The target is an ArnR1-like winged helix-turn-helix domain-containing protein from a candidate division NC10 bacterium, possibly just one domain of it.

Target sequence: MGDLLSDARQLRQKLHRLEVLLEIEKGPPTPGWLAGKSPADVERPAAIKRLLDTGLIEPAPAPQHYRVTPDGWEFLQTLRARVGGSGGLDWTRVDEIDFTKL

The binder is a 119-residue nanobody, numbered sequentially rather than by an antibody scheme.

Starting sequence: QVKLEESGGGLVQAGRSLRLSCAASEHNFSDYIFGWFRQAPGKERESVAVIEWFEEFRSYADSVKGRFTISRDNAKKTLYLQMNSLKPEDTAVYYCAADDYSPDGEYSWGQGTQVTVSS

Here is the predicted structure of the unmutated complex.
């Protein structure tokens, strides 16, 4: 049952999961990369579960608790090559992001 | 809660154009996802167009692709729907809606504006 607004809400949730992945990799994203927006309705534990389920992160010993997998590194390298830049996301290329694993 | 008010509706001949506006009363306008919906008499309300908080992502119902354009002006806190090549089938009450992050997951809705397309 698709309404367009519900679909847009799901996209924002996927972008929040990307923010959590970047946090696990190196810390918070640079200003402007995700425009500082995270959906208030997506909790960090749910984002972590999704990233574990899709294989982008894996458990690690404390204090990190998680680390990026080889698949997660490949995903991030591809993302940065396609849509990344010194000033944040190139919004004209957001359709090139592979949301399947987010 | 976001207060939304549509305007720009009216009676228009088929083939002509109309632009709807939706004014929002909130300081966080730039953070919201917006959509236009419509409801014809005797039919269920359907989504027409949506625009993300980053305006590059826009989606449309198949019935309006190529004819309708959604846009937003964050400085004026206003959402727009440009409707070109109007058809009698576009006759409906048009509503703007916002995903304002309400805890209950409900959208904020305007009261609607009537669009009537004569043949």

The site is mostly helical. It includes the target's hydrophobic L4, L5, A8 and L15, basic R9 and R12, and acidic D3 and E19, along with P39, A40 and E43 further down the chain. The starting nanobody cannot be placed on the target with confidence. Every structure and outcome here comes from computation rather than experiment. Each mutant is built on, and compared with, the best design so far, called the incumbent.

## Mutant 1

Q: Suppose we can only afford swaps that improve binding. Does E55→Y qualify?

A: It qualifies; predicted binding goes up. In CDR2, Y55 lies against target R12, L15 and E19, and hydrogen-bonds to E19 and the H16 backbone. Tyrosine plausibly suits a partly greasy patch whose acid would repel glutamate. This becomes the incumbent.

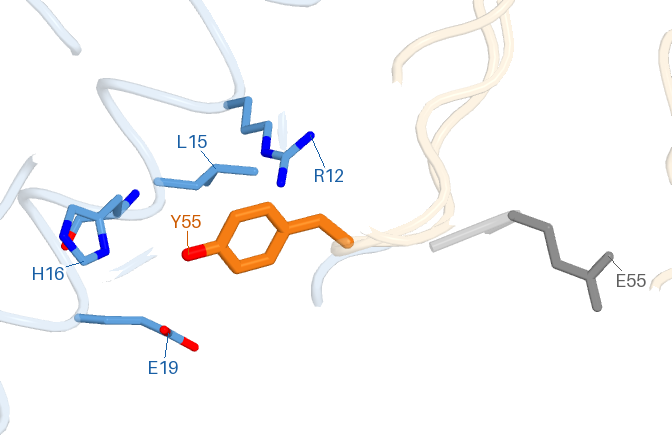
E55→Y with the old binder laid onto the new pose: old side chain gray, new orange, and target R12, L15, H16 and E19 blue. Only one of the repeated predictions is pictured each time, with dashes for its possible hydrogen bonds; the text follows the consensus of the predictions, so the two can differ.

## Mutant 2

Q: How would F54→Y/Y101→W/Y107→R change the interaction?

A: It is predicted to strengthen it. In CDR3, W101 gives up tyrosine's contact with target R9 and hydrogen bond to R12, but spans R12, H16, P39, A40 and E43. Binder R107 turns a hydrogen bond with target D3 into a salt bridge, and CDR2's Y54 reaches target A40. No single swap can claim the gain, and all three carry forward.

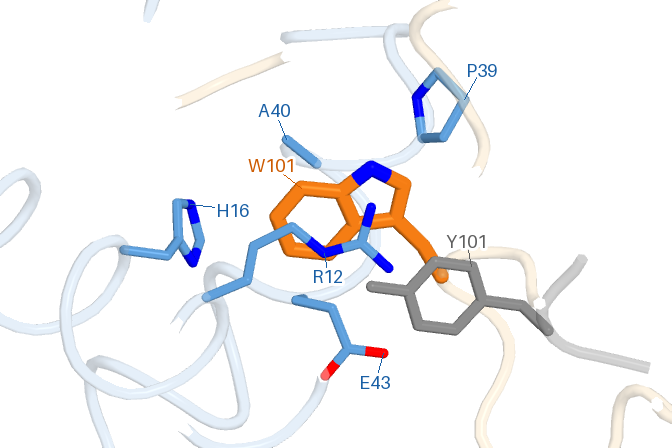
Y101→W near target R12, H16, P39, A40 and E43, with the old binder laid onto the new pose.

## Mutant 3

Q: What happens to binding with W101→Y?

A: It likely stays put, according to the prediction. Tyrosine leaves target H16, P39 and A40 but meets R9 and hydrogen-bonds to E43 and the Q13 backbone, apparently an even trade. The incumbent keeps W101.

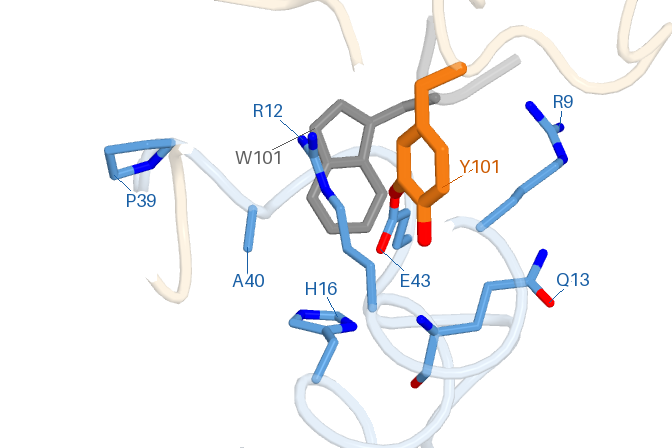
W101→Y among target R9, R12, Q13, P39 and E43.

## Mutant 4

Q: Does Y55→E/F57→Y/W101→G bind more tightly than the incumbent?

A: No; computed binding is weaker. E55 makes no lasting contact, and G101 only grazes target R9 and R12. In CDR2, F57 covers target A8, L11, R12 and L15, whereas Y57 keeps just L11. With three positions losing contact together, the blame cannot be divided.

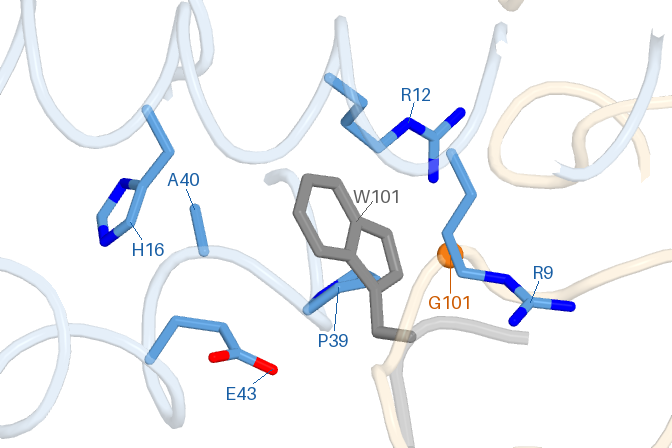
W101→G beside target R9, R12, H16, P39 and E43.

## Mutant 5

Q: Is the binder improved by V50→W?

A: It appears not; predicted binding worsens sharply. The small V50 of CDR2 nestles against target L4 and L5, and with tryptophan no reliable pose emerges. The indole is probably too bulky for that space.

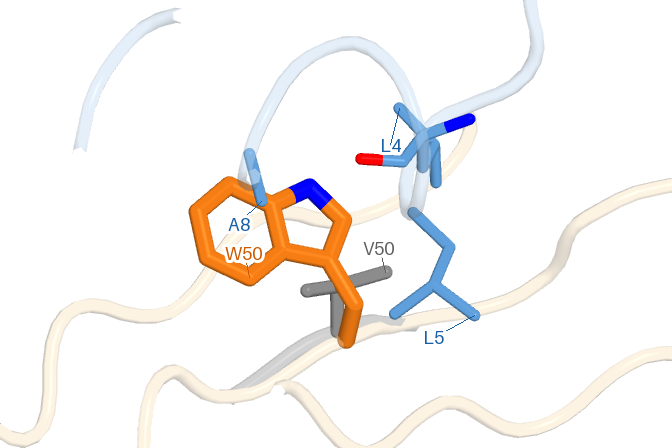
V50→W laid onto the earlier pose, with target L4, L5 and A8.

## Mutant 6

Q: If only gains are worth paying for, does F34→W make the cut?

A: It doesn't; modelled binding is flat. Either ring at this CDR1 position merely brushes target L5, so the extra size buys nothing.

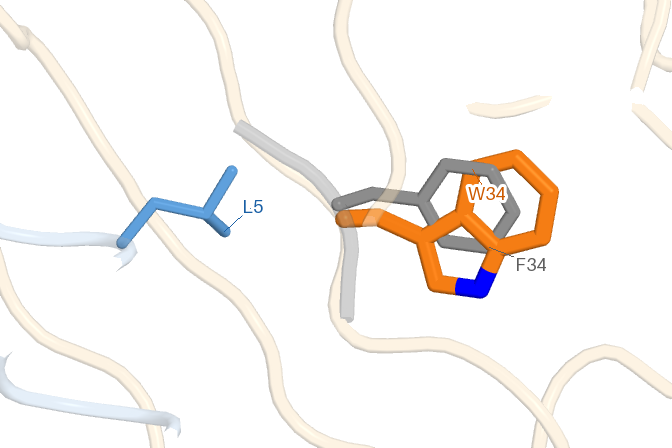
F34→W next to target L5.

## Mutant 7

Q: How would V50→L/D99→F/G105→D affect the interaction?

A: It is expected to weaken it. In CDR3, F99 still touches target L5 but cannot keep aspartate's salt bridge to R9, which binder D105 hardly reaches. L50 stays on target L4 and L5, yet the binder's framework slips: F37 leaves target D3 and L5, and S47 loses its hydrogen bond to L4. New contacts between binder Y54 and target E19 evidently don't compensate.

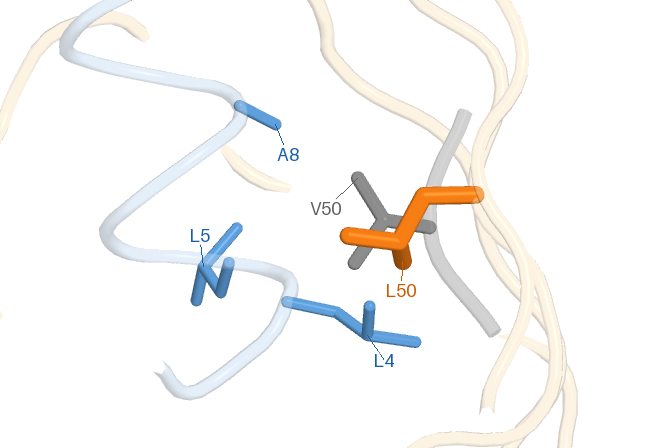
V50→L beside target L4, L5 and A8.

## Mutant 8

Q: What happens to binding in the F57→V mutant?

A: It is predicted to go down. Valine retains target L11 but loses A8, R12 and L15, and binder D31 comes off target P39. This lone swap suggests that a short branched side chain cannot cover the helix as an aromatic ring does.

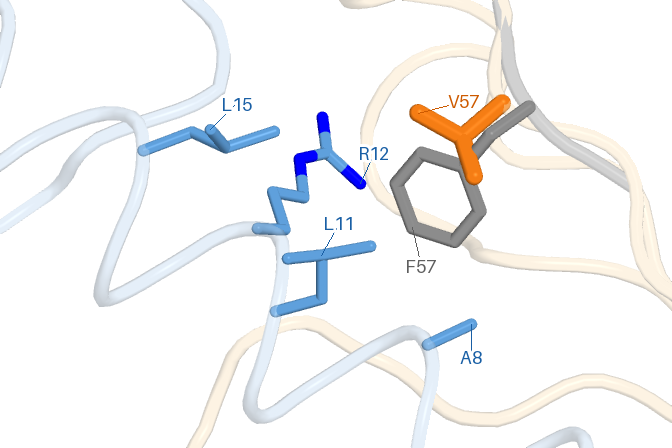
F57→V with target A8, L11, R12 and L15.

## Mutant 9

Q: Does Y54→P/F57→W/R107→W hold the target more tightly than the incumbent?

A: No; predicted binding is far weaker, with no dependable pose. W107 cannot form arginine's salt bridge to target D3, proline may distort CDR2, and W57 may crowd the helix where phenylalanine fits. Any of these could contribute.

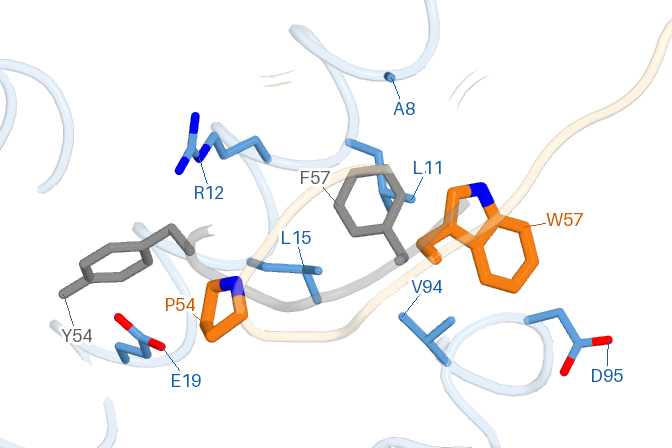
F57→W and Y54→P near target A8, L11, R12, L15, E19 and V94.

## Mutant 10

Q: Does D31→N/Y55→T/S59→V make a better binder?

A: It appears not; computed binding falls steeply and the placement becomes uncertain. In the incumbent, D31 rests on target P39 and S59 skims L4, while Y55 both packs and hydrogen-bonds along the helix. Losing tyrosine's reach is the natural suspect, though it isn't isolated here.

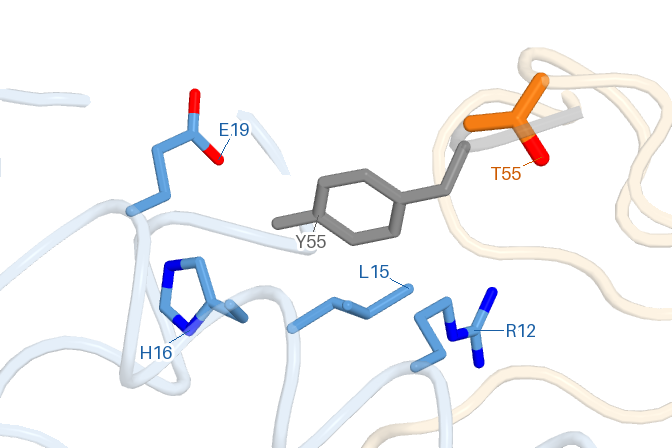
Y55→T laid onto the earlier pose, with target R12, L15, H16 and E19.

## Mutant 11

Q: On a budget reserved for improvements, does E52→D/F57→Y qualify?

A: It doesn't; predicted binding is level. The shorter acid in CDR2 keeps the salt bridge to target R12. Y57 holds target A8 and L11 but loses R12 and L15, perhaps offset by new hydrogen bonds from binder S30 to target R12 and binder Y54 to target E19. Neither swap is retained.

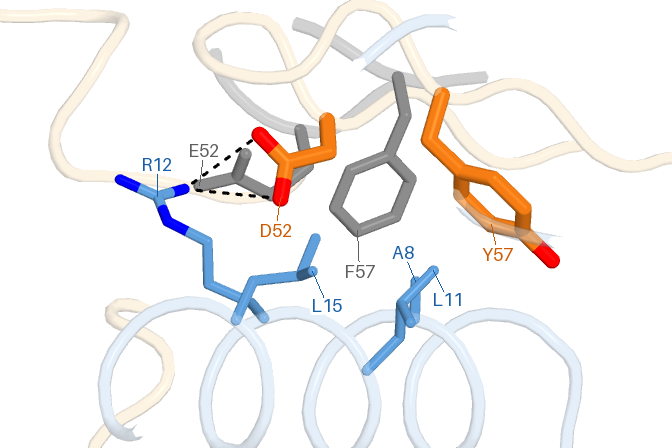
F57→Y and E52→D beside target A8, L11, R12 and L15.

## Mutant 12

Q: What would V50→L/W101→Y/R107→K do to the interaction?

A: It would weaken it, by the prediction. K107 keeps the charge but loses the salt bridge to target D3 and hydrogen bond to S6, perhaps for want of arginine's broad guanidinium group. With L50 present, binder F37 again leaves target D3 and L5. Since W101→Y alone is neutral, suspicion falls on the other two swaps.

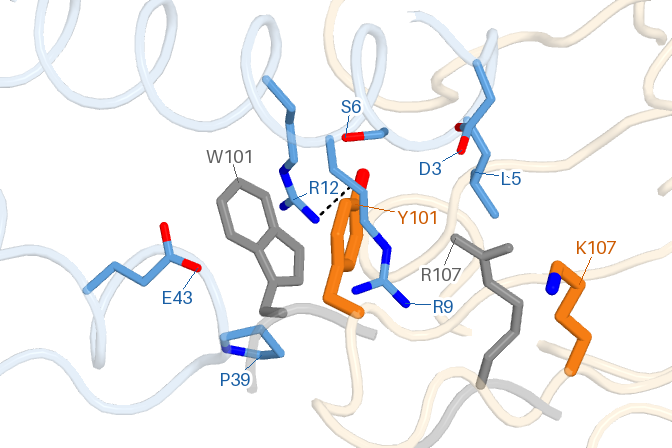
W101→Y and R107→K with target D3, L5, S6, R9 and R12.

## Mutant 13

Q: Where does binding go with F34→Q?

A: It is expected to stay put. Glutamine, like phenylalanine, scarcely meets target L5, so this position seems not to need a ring.

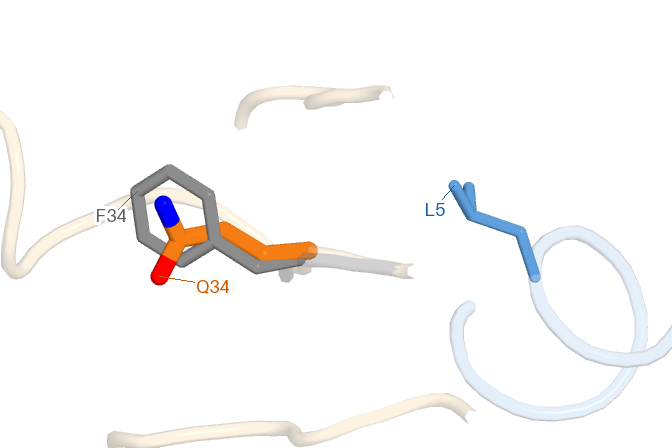
F34→Q next to target L5.

## Mutant 14

Q: Is I33→E a tighter binder than the incumbent?

A: No; modelled binding is much weaker, and no convincing pose remains. I33 in CDR1 sits against target L5, A8, R9 and R12. Two arginines might seem to invite an acid, but this spot probably needs nonpolar packing, and burying a charge is costly.

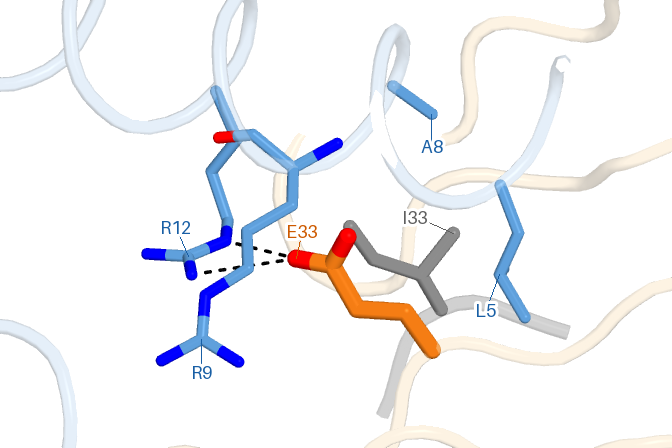
I33→E among target L5, A8, R9 and R12.

## Mutant 15

Q: Is the binder improved by W101→Q?

A: It appears not; predicted binding hardly changes. Q101 gives up tryptophan's broad coverage but hydrogen-bonds to target R12 and, through its backbone, to R9. Polar contacts seem able to stand in for packing here.

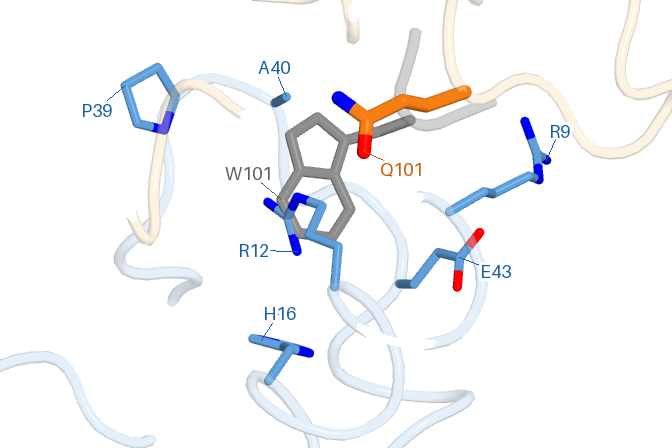
W101→Q near target R9, R12, H16, P39 and E43.

## Mutant 16

Q: If we fund only stronger binders, does E52→D/D100→E/G105→S qualify?

A: It qualifies; computed binding rises. D52 preserves the salt bridge to target R12. In CDR3, the longer E100 keeps its backbone hydrogen bond to target R9 and reaches P39, while S105 remains marginal. Binder F57 gains target W91 and V94, although Y55 loses its hydrogen bonds to the target backbone. The credit can't be assigned to one swap, and all three enter the new incumbent.

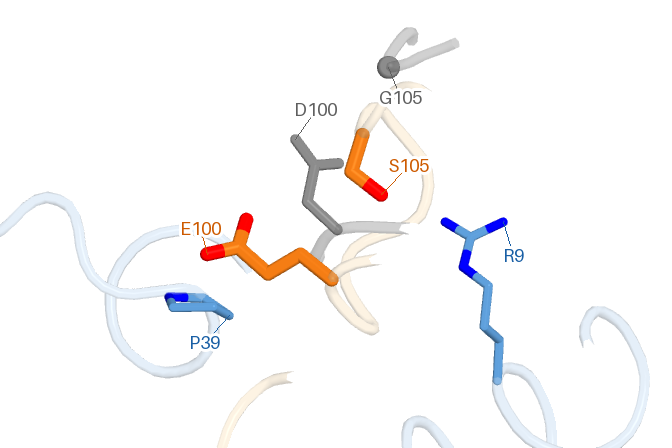
D100→E and G105→S with target R9 and P39.

## Mutant 17

Q: How would D52→Y/Y54→F/W101→F change the interaction?

A: It is predicted to weaken it greatly, leaving no trustworthy pose. Y54 has little contact to lose, and position 101 tolerates tyrosine and glutamine. That points, by inference, to D52→Y, which replaces the acid paired with target R12 with a bulky neutral ring.

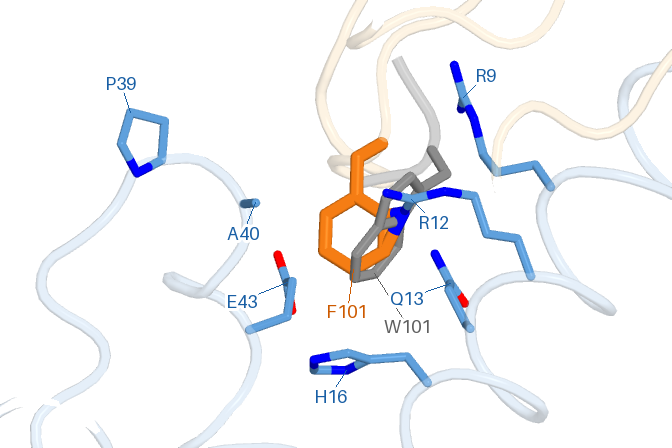
W101→F among target R12, Q13, H16, P39, A40 and E43.

## Mutant 18

Q: What happens to binding with V50→T/F57→L/R107→W?

A: Predicted binding goes down. T50 maintains contact with target L4 and L5, but L57 loses target L15 and W91. W107 stays on target L5 without arginine's bonds to D3 and S6. Both reduced packing and lost charge pairing may matter.

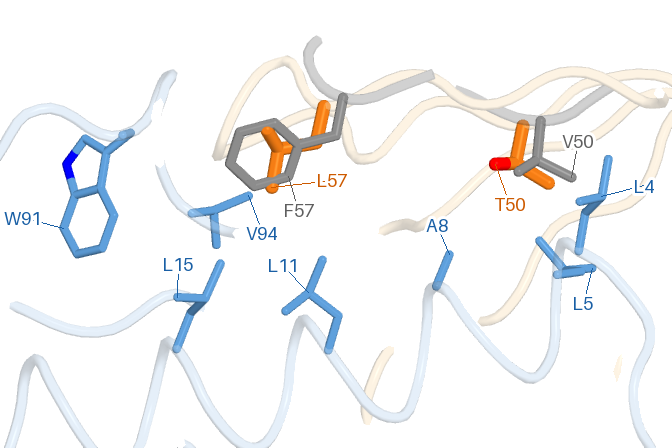
F57→L and V50→T near target L4, L5, L11, L15, W91 and V94.

## Mutant 19

Q: Does F34→A/W53→L bind more tightly than the incumbent?

A: Yes, it is predicted to bind more tightly. Direct contacts don't explain why: position 34 still only grazes target L5, and CDR2's position 53 goes from no stable contact to brushing R12. The smaller side chains may let the loops resettle, since the backbones of binder D31 and Y32 replace that of S30 in bonding to target R12, and binder Y55 regains its bond to target H16. Both swaps are kept.

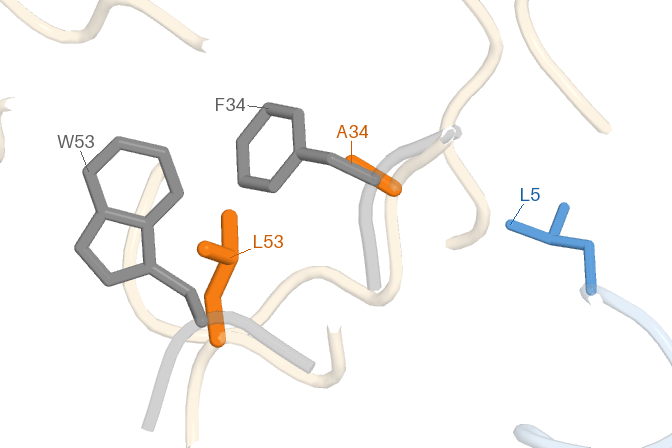
F34→A and W53→L with target L5.

## What the target wants

Mutant 19 is the best design overall, carrying F34→A/E52→D/W53→L/F54→Y/E55→Y/D100→E/Y101→W/G105→S/Y107→R. It is predicted to bind far better than the start, with moderate confidence in the modelled interface.

Final sequence: QVKLEESGGGLVQAGRSLRLSCAASEHNFSDYIAGWFRQAPGKERESVAVIDLYYEFRSYADSVKGRFTISRDNAKKTLYLQMNSLKPEDTAVYYCAADEWSPDSERSWGQGTQVTVSS

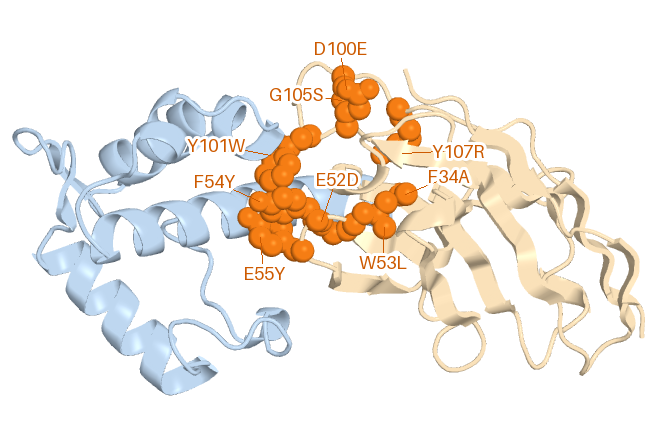
The final complex, with the target pale blue, the binder pale orange and side chains that differ from the start as orange spheres.

The predictions favor closely fitted nonpolar packing along the target helix: isoleucine at binder position 33, compact valine at 50 and a phenylalanine-sized ring at 57, supported by framework F37 and S47. At 55 they favor tyrosine, which combines packing with hydrogen bonding to target E19.

Around this core they favor complementary charges, with an acid at binder 52 for target R12, aspartate at 99 for target R9 and arginine at 107 for target D3, although that evidence comes from combined swaps. Backbone hydrogen bonds from CDR1 and CDR3 further secure the two target arginines. Binder position 101 accepts tryptophan, tyrosine or glutamine, and 34 is permissive.

The predictions argue most clearly against an acid at binder 33 or 55, great bulk at 50 and a small side chain at 57, and more tentatively against giving up any of those salt bridges.